Scientist: The target is FlgC, a rod protein of the bacterial flagellar basal body. The site is a mostly helical surface with an adjoining loop.

Target sequence: MSIFKTINTSASGLTAQRMRLDVISDNIANVNTTRTEDGGPYRRKEAVLQSKEDDSFQRFLRNSMNKQKTHQPGVRVSHIDEDQSPFLEKYQPDHPDADENGIVQKPNVNIVTEMTNMISANRAYEANITSINTAKSMAMRSLEIGR

Starting minibinder, 83 residues: SQEELPRFFIELEPDVAVAEESELEAIVRKHPDKFKRNVDGLEEIVEAFEEADIDAVEDPDERRILKLFHKLLKKGVEEAKND

The two are predicted to dock like this:
């Protein structure tokens, strides 16, 4: 793998992990949001990552022409999914959103899980930064030597 | 703002990642206002840690950092309530 392909692959991963961090931050910020504009509790969201692929139209064009296997895909966020697991329930009879039994529906956000995901995403982010800096240093030294 | 707590965790993570347990009180004392401002939310997170199975986390370094986070937040909540 060339140094420049390493930089491009790491930069794509950087953007994907940053977006993942943003979604995790939204989940944490809304851990206690019992009422949204839709009327119910905030529902946990997840950034779905996948390798960059040509869409079906681009694949169709490639099949109609000579294929070139020089593409090295990065990583992108494909979409944001909502977690369909049940909301959490807590007994808080004095809460404004409590039902007749004193039960409040709370977001299906597990703080420990979100923090684990935050650590993982932050490490992937830092690894991409380190990889970019290493490749940049190696490229600069190669230019000095090749003079 | 409503994003203060996640930003605080991101701010804490580098210190926690390299810390020993004996250093956690020093980390708490670096951020006294933030522990005080967030004490109620932090208590909920401490309770969530006590109910969770951190040992089920497969990556040993993530597991270690989460255990240190649990202890740090517990100490920070205790200090914020005593001030």
């Amino acid at each position: 793998m060339s140094i420049f392909k390493t930089i491009n692959t790491s930069a794509s991963g950087l953007t994907a992990q940053r977006m993942r961090l943003d979604v995790i931050s939204d989940n944490i910020a809304n851990v206690n949001t019992t009422r949204t504009e839709d009327g119910g509790p905030y529902r946990r969201k997840e950034a779905v990552l996948q390798s960059k692929e040509d869409d079906s139209f681009q694949r169709f064009l490639r099949n109609s022409m000579n294929k070139q296997k020089t593409h090295q895909p990065g990583v992108r966020v494909s979409h944001i999914d909502e977690d369909q697991s049940p909301f959490l329930e807590k007994y808080q009879p004095d809460h404004p959103d409590a039902d007749e039994n004193g039960i409040v529906q709370k977001p299906n956000v597990n703080i420990v899980t979100e923090m684990t995901n935050m650590i993982s995403a932050n490490r992937a982010y830092e690894a991409n930064i380190t990889s970019i800096n290493t490749a940049k240093s190696m490229a600069m030294r190669s230019l000095e030597i090749g003079r | 703002s409503q994003e203060e707590l996640p930003r605080f965790f991101i701010e804490l993570e580098p210190d926690v990642a390299v810390a020993e347990e004996s250093e956690l009180e020093a980390i708490v004392r670096k951020h006294p206002d933030k522990f005080k401002r967030n004490v109620d939310g932090l208590e909920e997170i401490v309770e969530a840690f006590e109910e969770a199975d951190i040992d089920a986390v497969e990556d040993p370094d993530e597991r270690r950092i989460l255990k240190l986070f649990h202890k740090l937040l517990k100490k920070g909540v205790e200090e914020a309530k005593n001030d």

How do they meet?

Colleague: Every structure and outcome here is computed rather than measured. On binder helix 1, P6, F9 and I10 cover target S25, I28, M115 and M118. Helix 3 reaches target N32, I111, V112 and M115. Helix 4 lies against target M115, T116 and I119, and its D61 forms a salt bridge with target R123.

Scientist: What happens to affinity when F9W is introduced into the binder?

Colleague: Predicted affinity falls. F9 rests against target M115 and M118, while the tryptophan variant cannot be placed reliably. The larger ring may not fit.

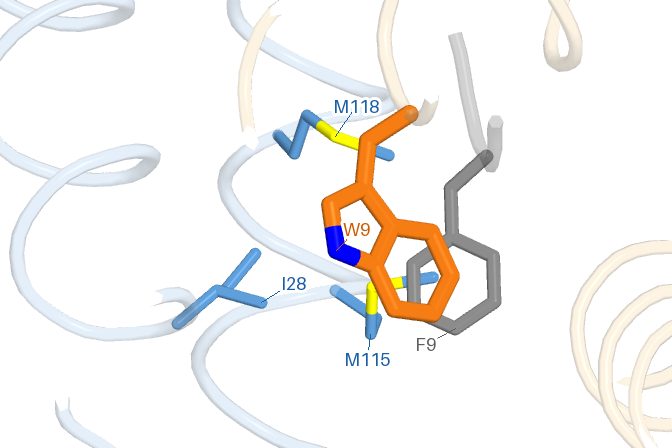
F9W beside target I28, M115 and M118, with the old side chain gray, the new one orange and target residues blue. Only one of the repeated predictions is pictured each time, with dashes for its possible hydrogen bonds; some don't hold up in repeat predictions, and the text doesn't count them.

Scientist: Does Q2M with L66F improve recognition?

Colleague: No, predicted recognition worsens. Binder Q2 only grazes target A29, but L66 nestles against target M115, T116 and I119. No dependable pose emerges. A rigid ring might crowd that patch, though neither mutation is isolated.

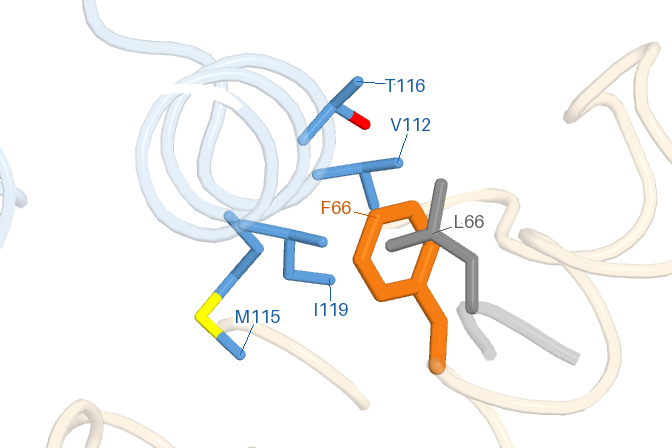
L66F beside target V112, M115, T116 and I119.

Scientist: Which direction does binding move with A48F and E62L?

Colleague: Downward, in the prediction. Binder A48 skirts target I111 and V112, and binder E62 lies near target R123. The variant's placement is uncertain, so added bulk or lost charge could be responsible.

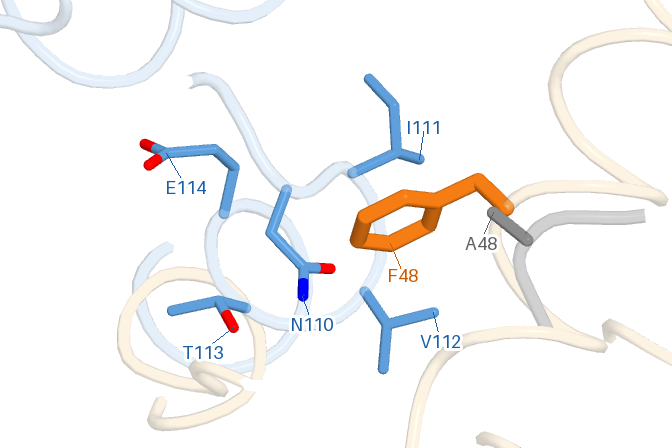
A48F laid onto the earlier pose, beside target N110 through E114.

Scientist: Would you keep the E13M variant or drop it?

Colleague: Keep it; predicted binding improves greatly. On helix 1, E13 hydrogen-bonds to target N122, whereas methionine lies against M118, I119 and N122. A flexible, nonpolar chain probably suits that largely hydrophobic patch better than a carboxylate. Binder D59 and E62 also gain salt bridges to target R123, and binder Q2 settles on target A29. This becomes the running best.

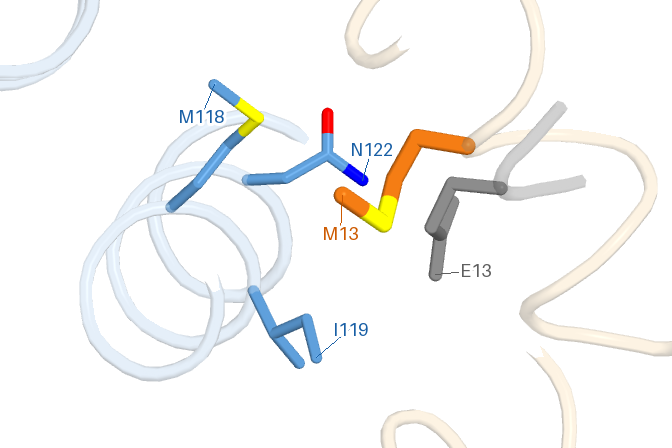
E13M beside target M118, I119 and N122.

Scientist: What happens to affinity when E3K is added?

Colleague: Computed affinity falls. Binder loop residue E3 merely brushes target A29, and lysine forms a salt bridge with target D26. But the binder shifts, its P6 leaving target I28 and its F9 leaving target M115. Lost packing may outweigh the charge pair.

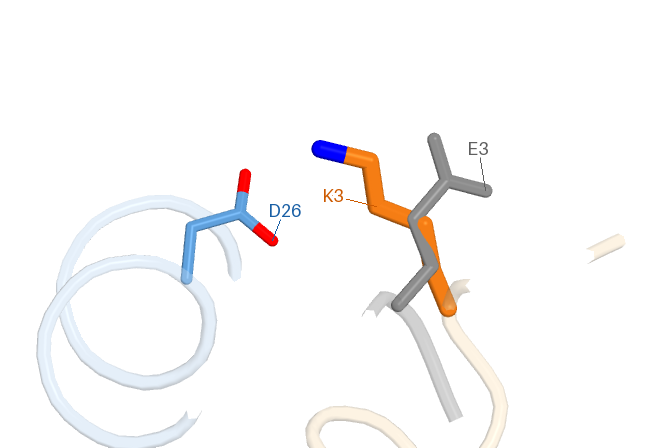
E3K beside target D26, with the old binder laid onto the new pose.

Scientist: Do Q2W and F9Y improve recognition?

Colleague: No, modelled recognition worsens sharply. Binder position 2 loses target A29 and finds no stable partner. Tyrosine retains target M115 and M118 and adds I28, yet binder I45 loses target I111, and binder E62 its salt bridge. Either mutation could be responsible.

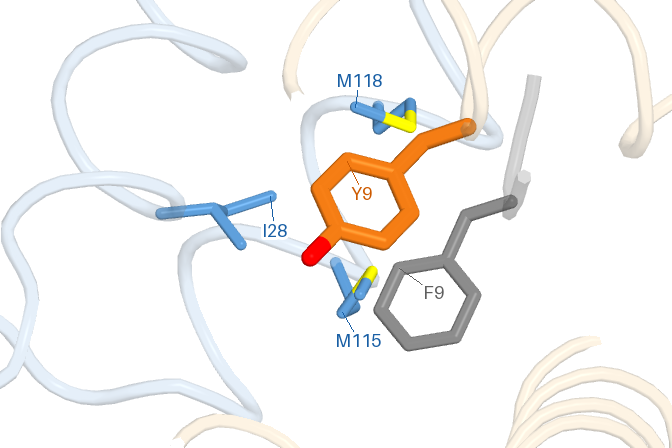
F9Y beside target I28, M115 and M118.

Scientist: Which way does binding move with P6M?

Colleague: Steeply downward, as predicted binding goes. Proline sits against target S25, I28 and A29; methionine meets S25 and D26 in a shifted pose, and binder I10 loses target M118. Proline's compact ring may help seat helix 1.

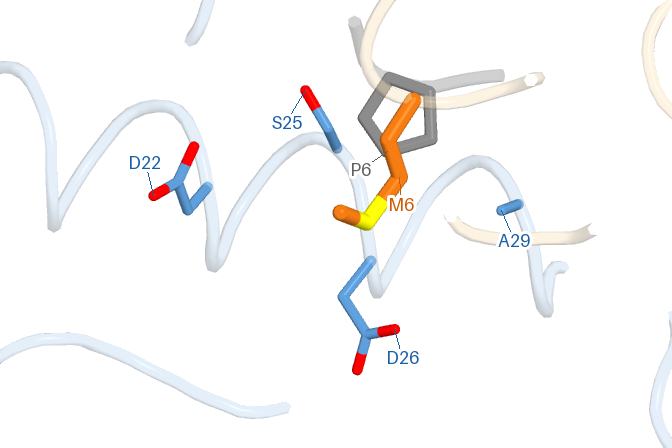
P6M beside target D22, S25, D26 and A29, with the old binder laid onto the new pose.

Scientist: Would you keep F9V with A48D?

Colleague: Drop it; predicted binding suffers. Valine retains target M115 but loses M118. Binder position 48 goes from grazing target V112 to pressing a carboxylate against nonpolar I111. Both changes are plausible costs.

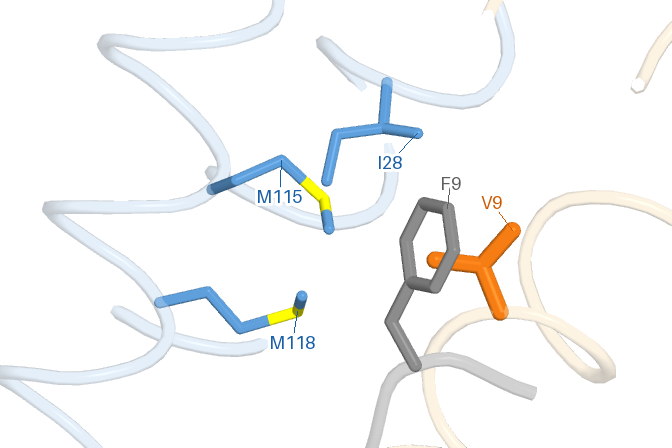
F9V beside target I28, M115 and M118.

Scientist: What does A52L do to affinity?

Colleague: Expected affinity falls sharply. This binder loop alanine already sits against target V112, and with leucine no convincing pose appears. There may be little room for a bigger side chain.

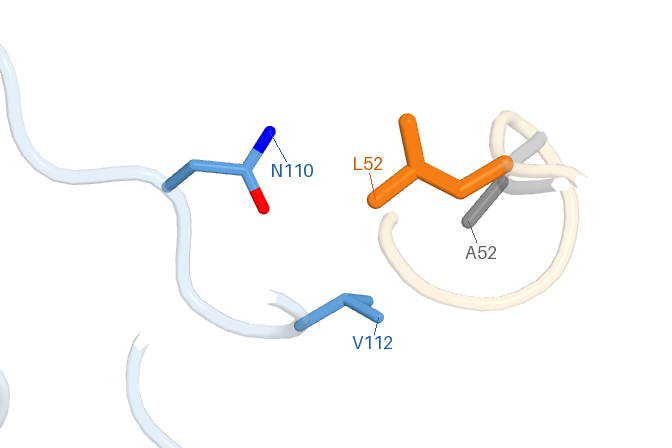
A52L laid onto the earlier pose, beside target N110 and V112.

Scientist: Do F49A and E62K improve recognition?

Colleague: No, predicted recognition is about the same. Binder position 49 gives up target V112 and M115 and just brushes I111. Position 62 trades its salt bridge to target R123 for packing against T116 and I119 and a hydrogen bond to S120. Gains may offset losses; the running best remains E13M alone.

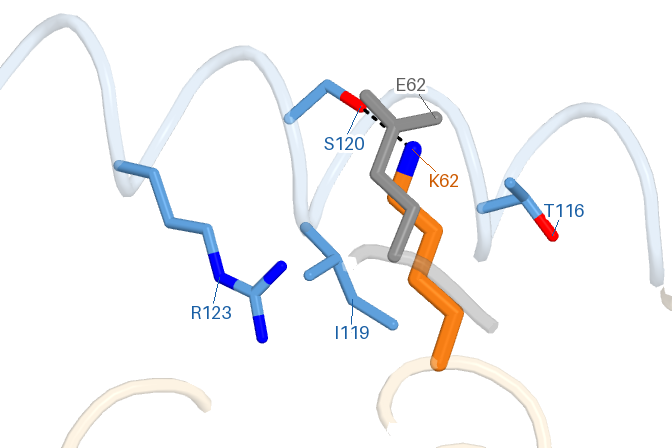
E62K beside target T116, I119, S120 and R123.

Scientist: Where does binding go with D59A?

Colleague: Downward, by the prediction. The binder loop's aspartate pairs with target R123, while alanine has no lasting contact and the pose shifts. That salt bridge may help orient the binder.

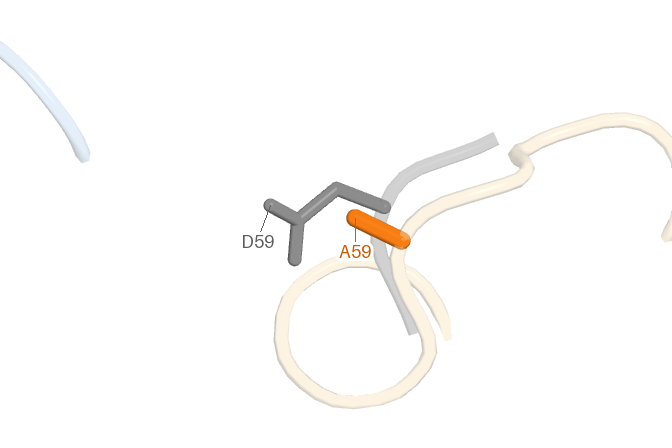
D59A with the old binder laid onto the new pose and no target residue close enough to draw.

Scientist: Keep or drop I65W?

Colleague: Drop it; computed binding suffers. On helix 4, isoleucine touches target I119, and tryptophan reaches M115 too. But the binder moves, its P6 losing target I28 and its I10 losing target M118. Bulk here seems to disturb packing elsewhere.

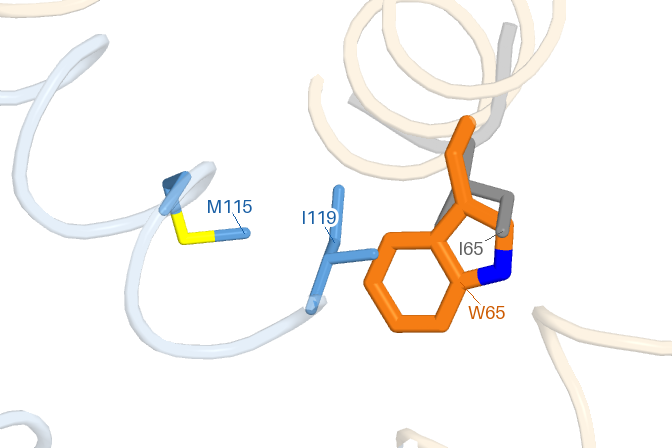
I65W beside target M115 and I119, with the old binder laid onto the new pose.

Scientist: What happens to affinity with P6L and F69V?

Colleague: Predicted affinity plunges. Binder P6 fits against target S25, I28 and A29, and binder F69 against target M115. The variant has no trustworthy pose, perhaps because helices 1 and 4 are disturbed together.

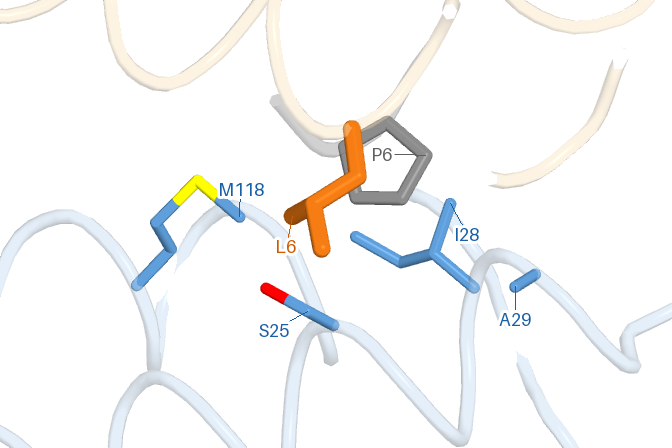
P6L laid onto the earlier pose, beside target S25, I28, A29 and M118.

Scientist: Do Q2Y and F9L improve recognition?

Colleague: Yes, predicted recognition improves. Where glutamine simply touches target A29, tyrosine makes a backbone-to-backbone hydrogen bond with it, lies against V31 and hydrogen-bonds to N32. Leucine swaps target M115 and M118 for I28, while binder I45 picks up target M115. Neither mutation can take sole credit; both join E13M in the running best.

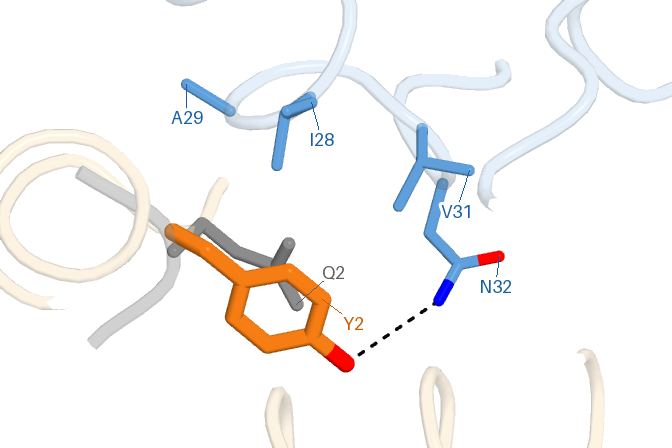
Q2Y beside target I28, A29, V31 and N32.

Scientist: Which direction does binding move with L66I?

Colleague: Upward, in the prediction, so it joins the running best. Isoleucine retains target M115 and I119 but releases T116. The pose shifts: binder P6 gains a backbone hydrogen bond to target S25, while binder Y2 loses the contacts just described. Branching nearer the backbone may seat the binder better, though the contacts don't settle why.

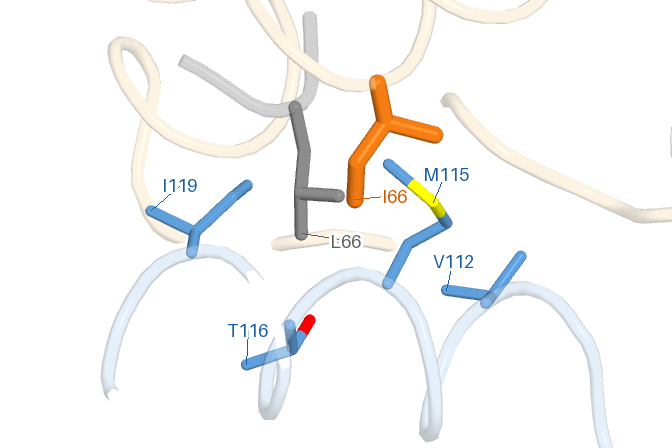
L66I beside target V112, M115, T116 and I119.

Scientist: Would you keep P14A?

Colleague: Either way; modelled binding hardly shifts. This helix 1 proline only skims target N122 and E126, and alanine skims N122, suggesting a peripheral position. The running best retains proline.

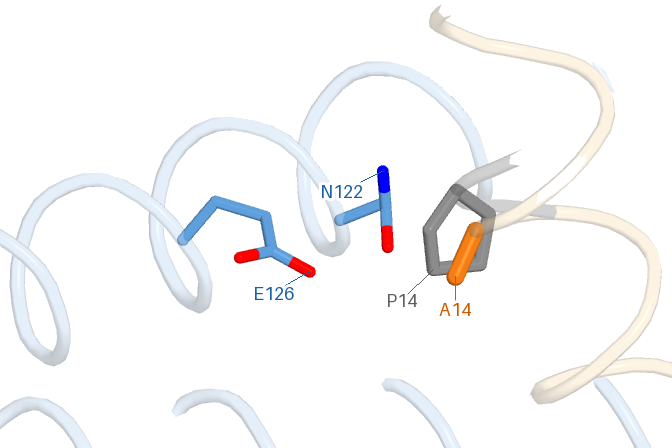
P14A beside target N122 and E126.

Scientist: What happens to affinity with A52M and I54V?

Colleague: Predicted affinity falls. Both binder loop residues lightly touch target V112 beforehand; methionine then presses against it, while valine has no steady partner. The pose shifts, restoring binder Y2's contacts but breaking binder P6's hydrogen bond. Bulk at 52 may again be the cost, though I54V could contribute.

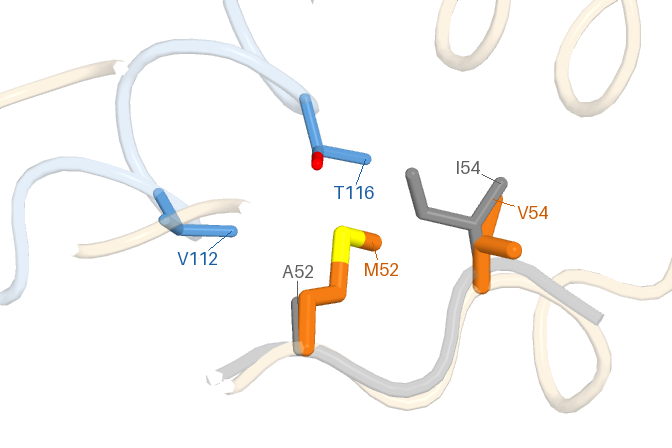
A52M and I54V beside target V112 and T116, with the old binder laid onto the new pose.

Scientist: Do E47K and F69E improve recognition?

Colleague: No, computed recognition worsens greatly. Binder E47 scarcely reaches target N32, whereas binder F69 rests on target M115. The variant cannot be positioned with confidence. A charge facing methionine is the likelier problem, but that is an inference.

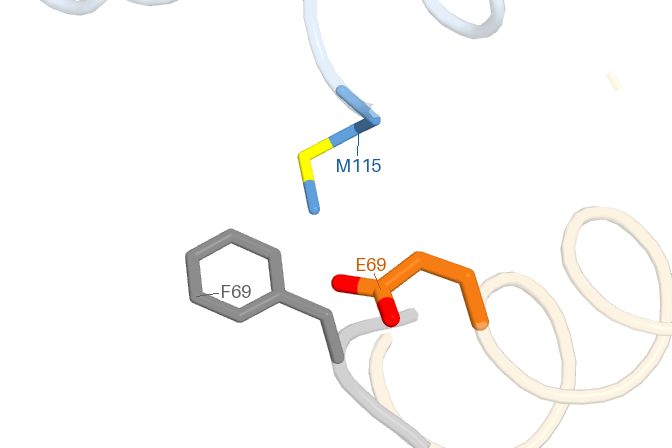
F69E laid onto the earlier pose, beside target M115.

Scientist: Which variant is best overall?

Colleague: The one carrying Q2Y, F9L, E13M and L66I. It is predicted to bind far better than the start, with a confidently modelled interface.

Its sequence: SYEELPRFLIELMPDVAVAEESELEAIVRKHPDKFKRNVDGLEEIVEAFEEADIDAVEDPDERRIIKLFHKLLKKGVEEAKND

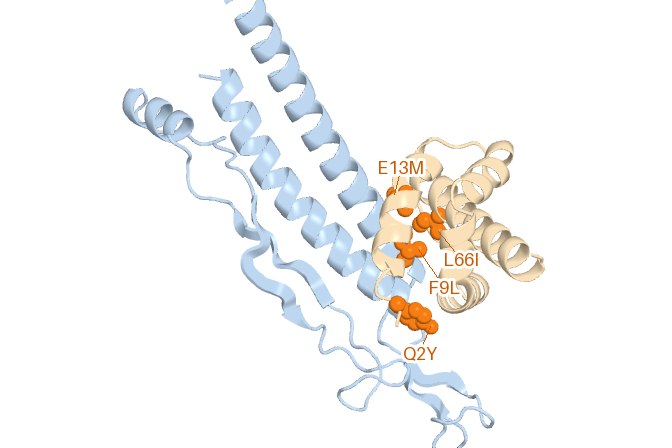
The final complex, with the target pale blue, the binder pale orange and side chains that differ from the start as orange spheres.

Scientist: So what does this target want from a binder?

Colleague: The predictions favor well-fitted nonpolar side chains over sheer bulk. The clearest cases are binder M13 against target M118, I119 and N122, and binder I66 against target M115 and I119, supported by binder I65 and F69. Binder P6, L9 and I10 cover the target helix from R18 to A29, while binder I45, A48 and F49 span target I28, V31, I111 and M115. Binder L9 and Y2 are supported only as a pair, and F49 can give way to alanine when E62K accompanies it.

Acidic residues suit the target's basic ones: binder D61 pairs with target R123, and binder E51 with target K90. The predictions also favor retaining binder D59. On the binder, they favor avoiding larger rings at 9 and 65, bulk at 52, replacement of P6 and, less certainly, of F69, and any new contact that costs the packing already in place.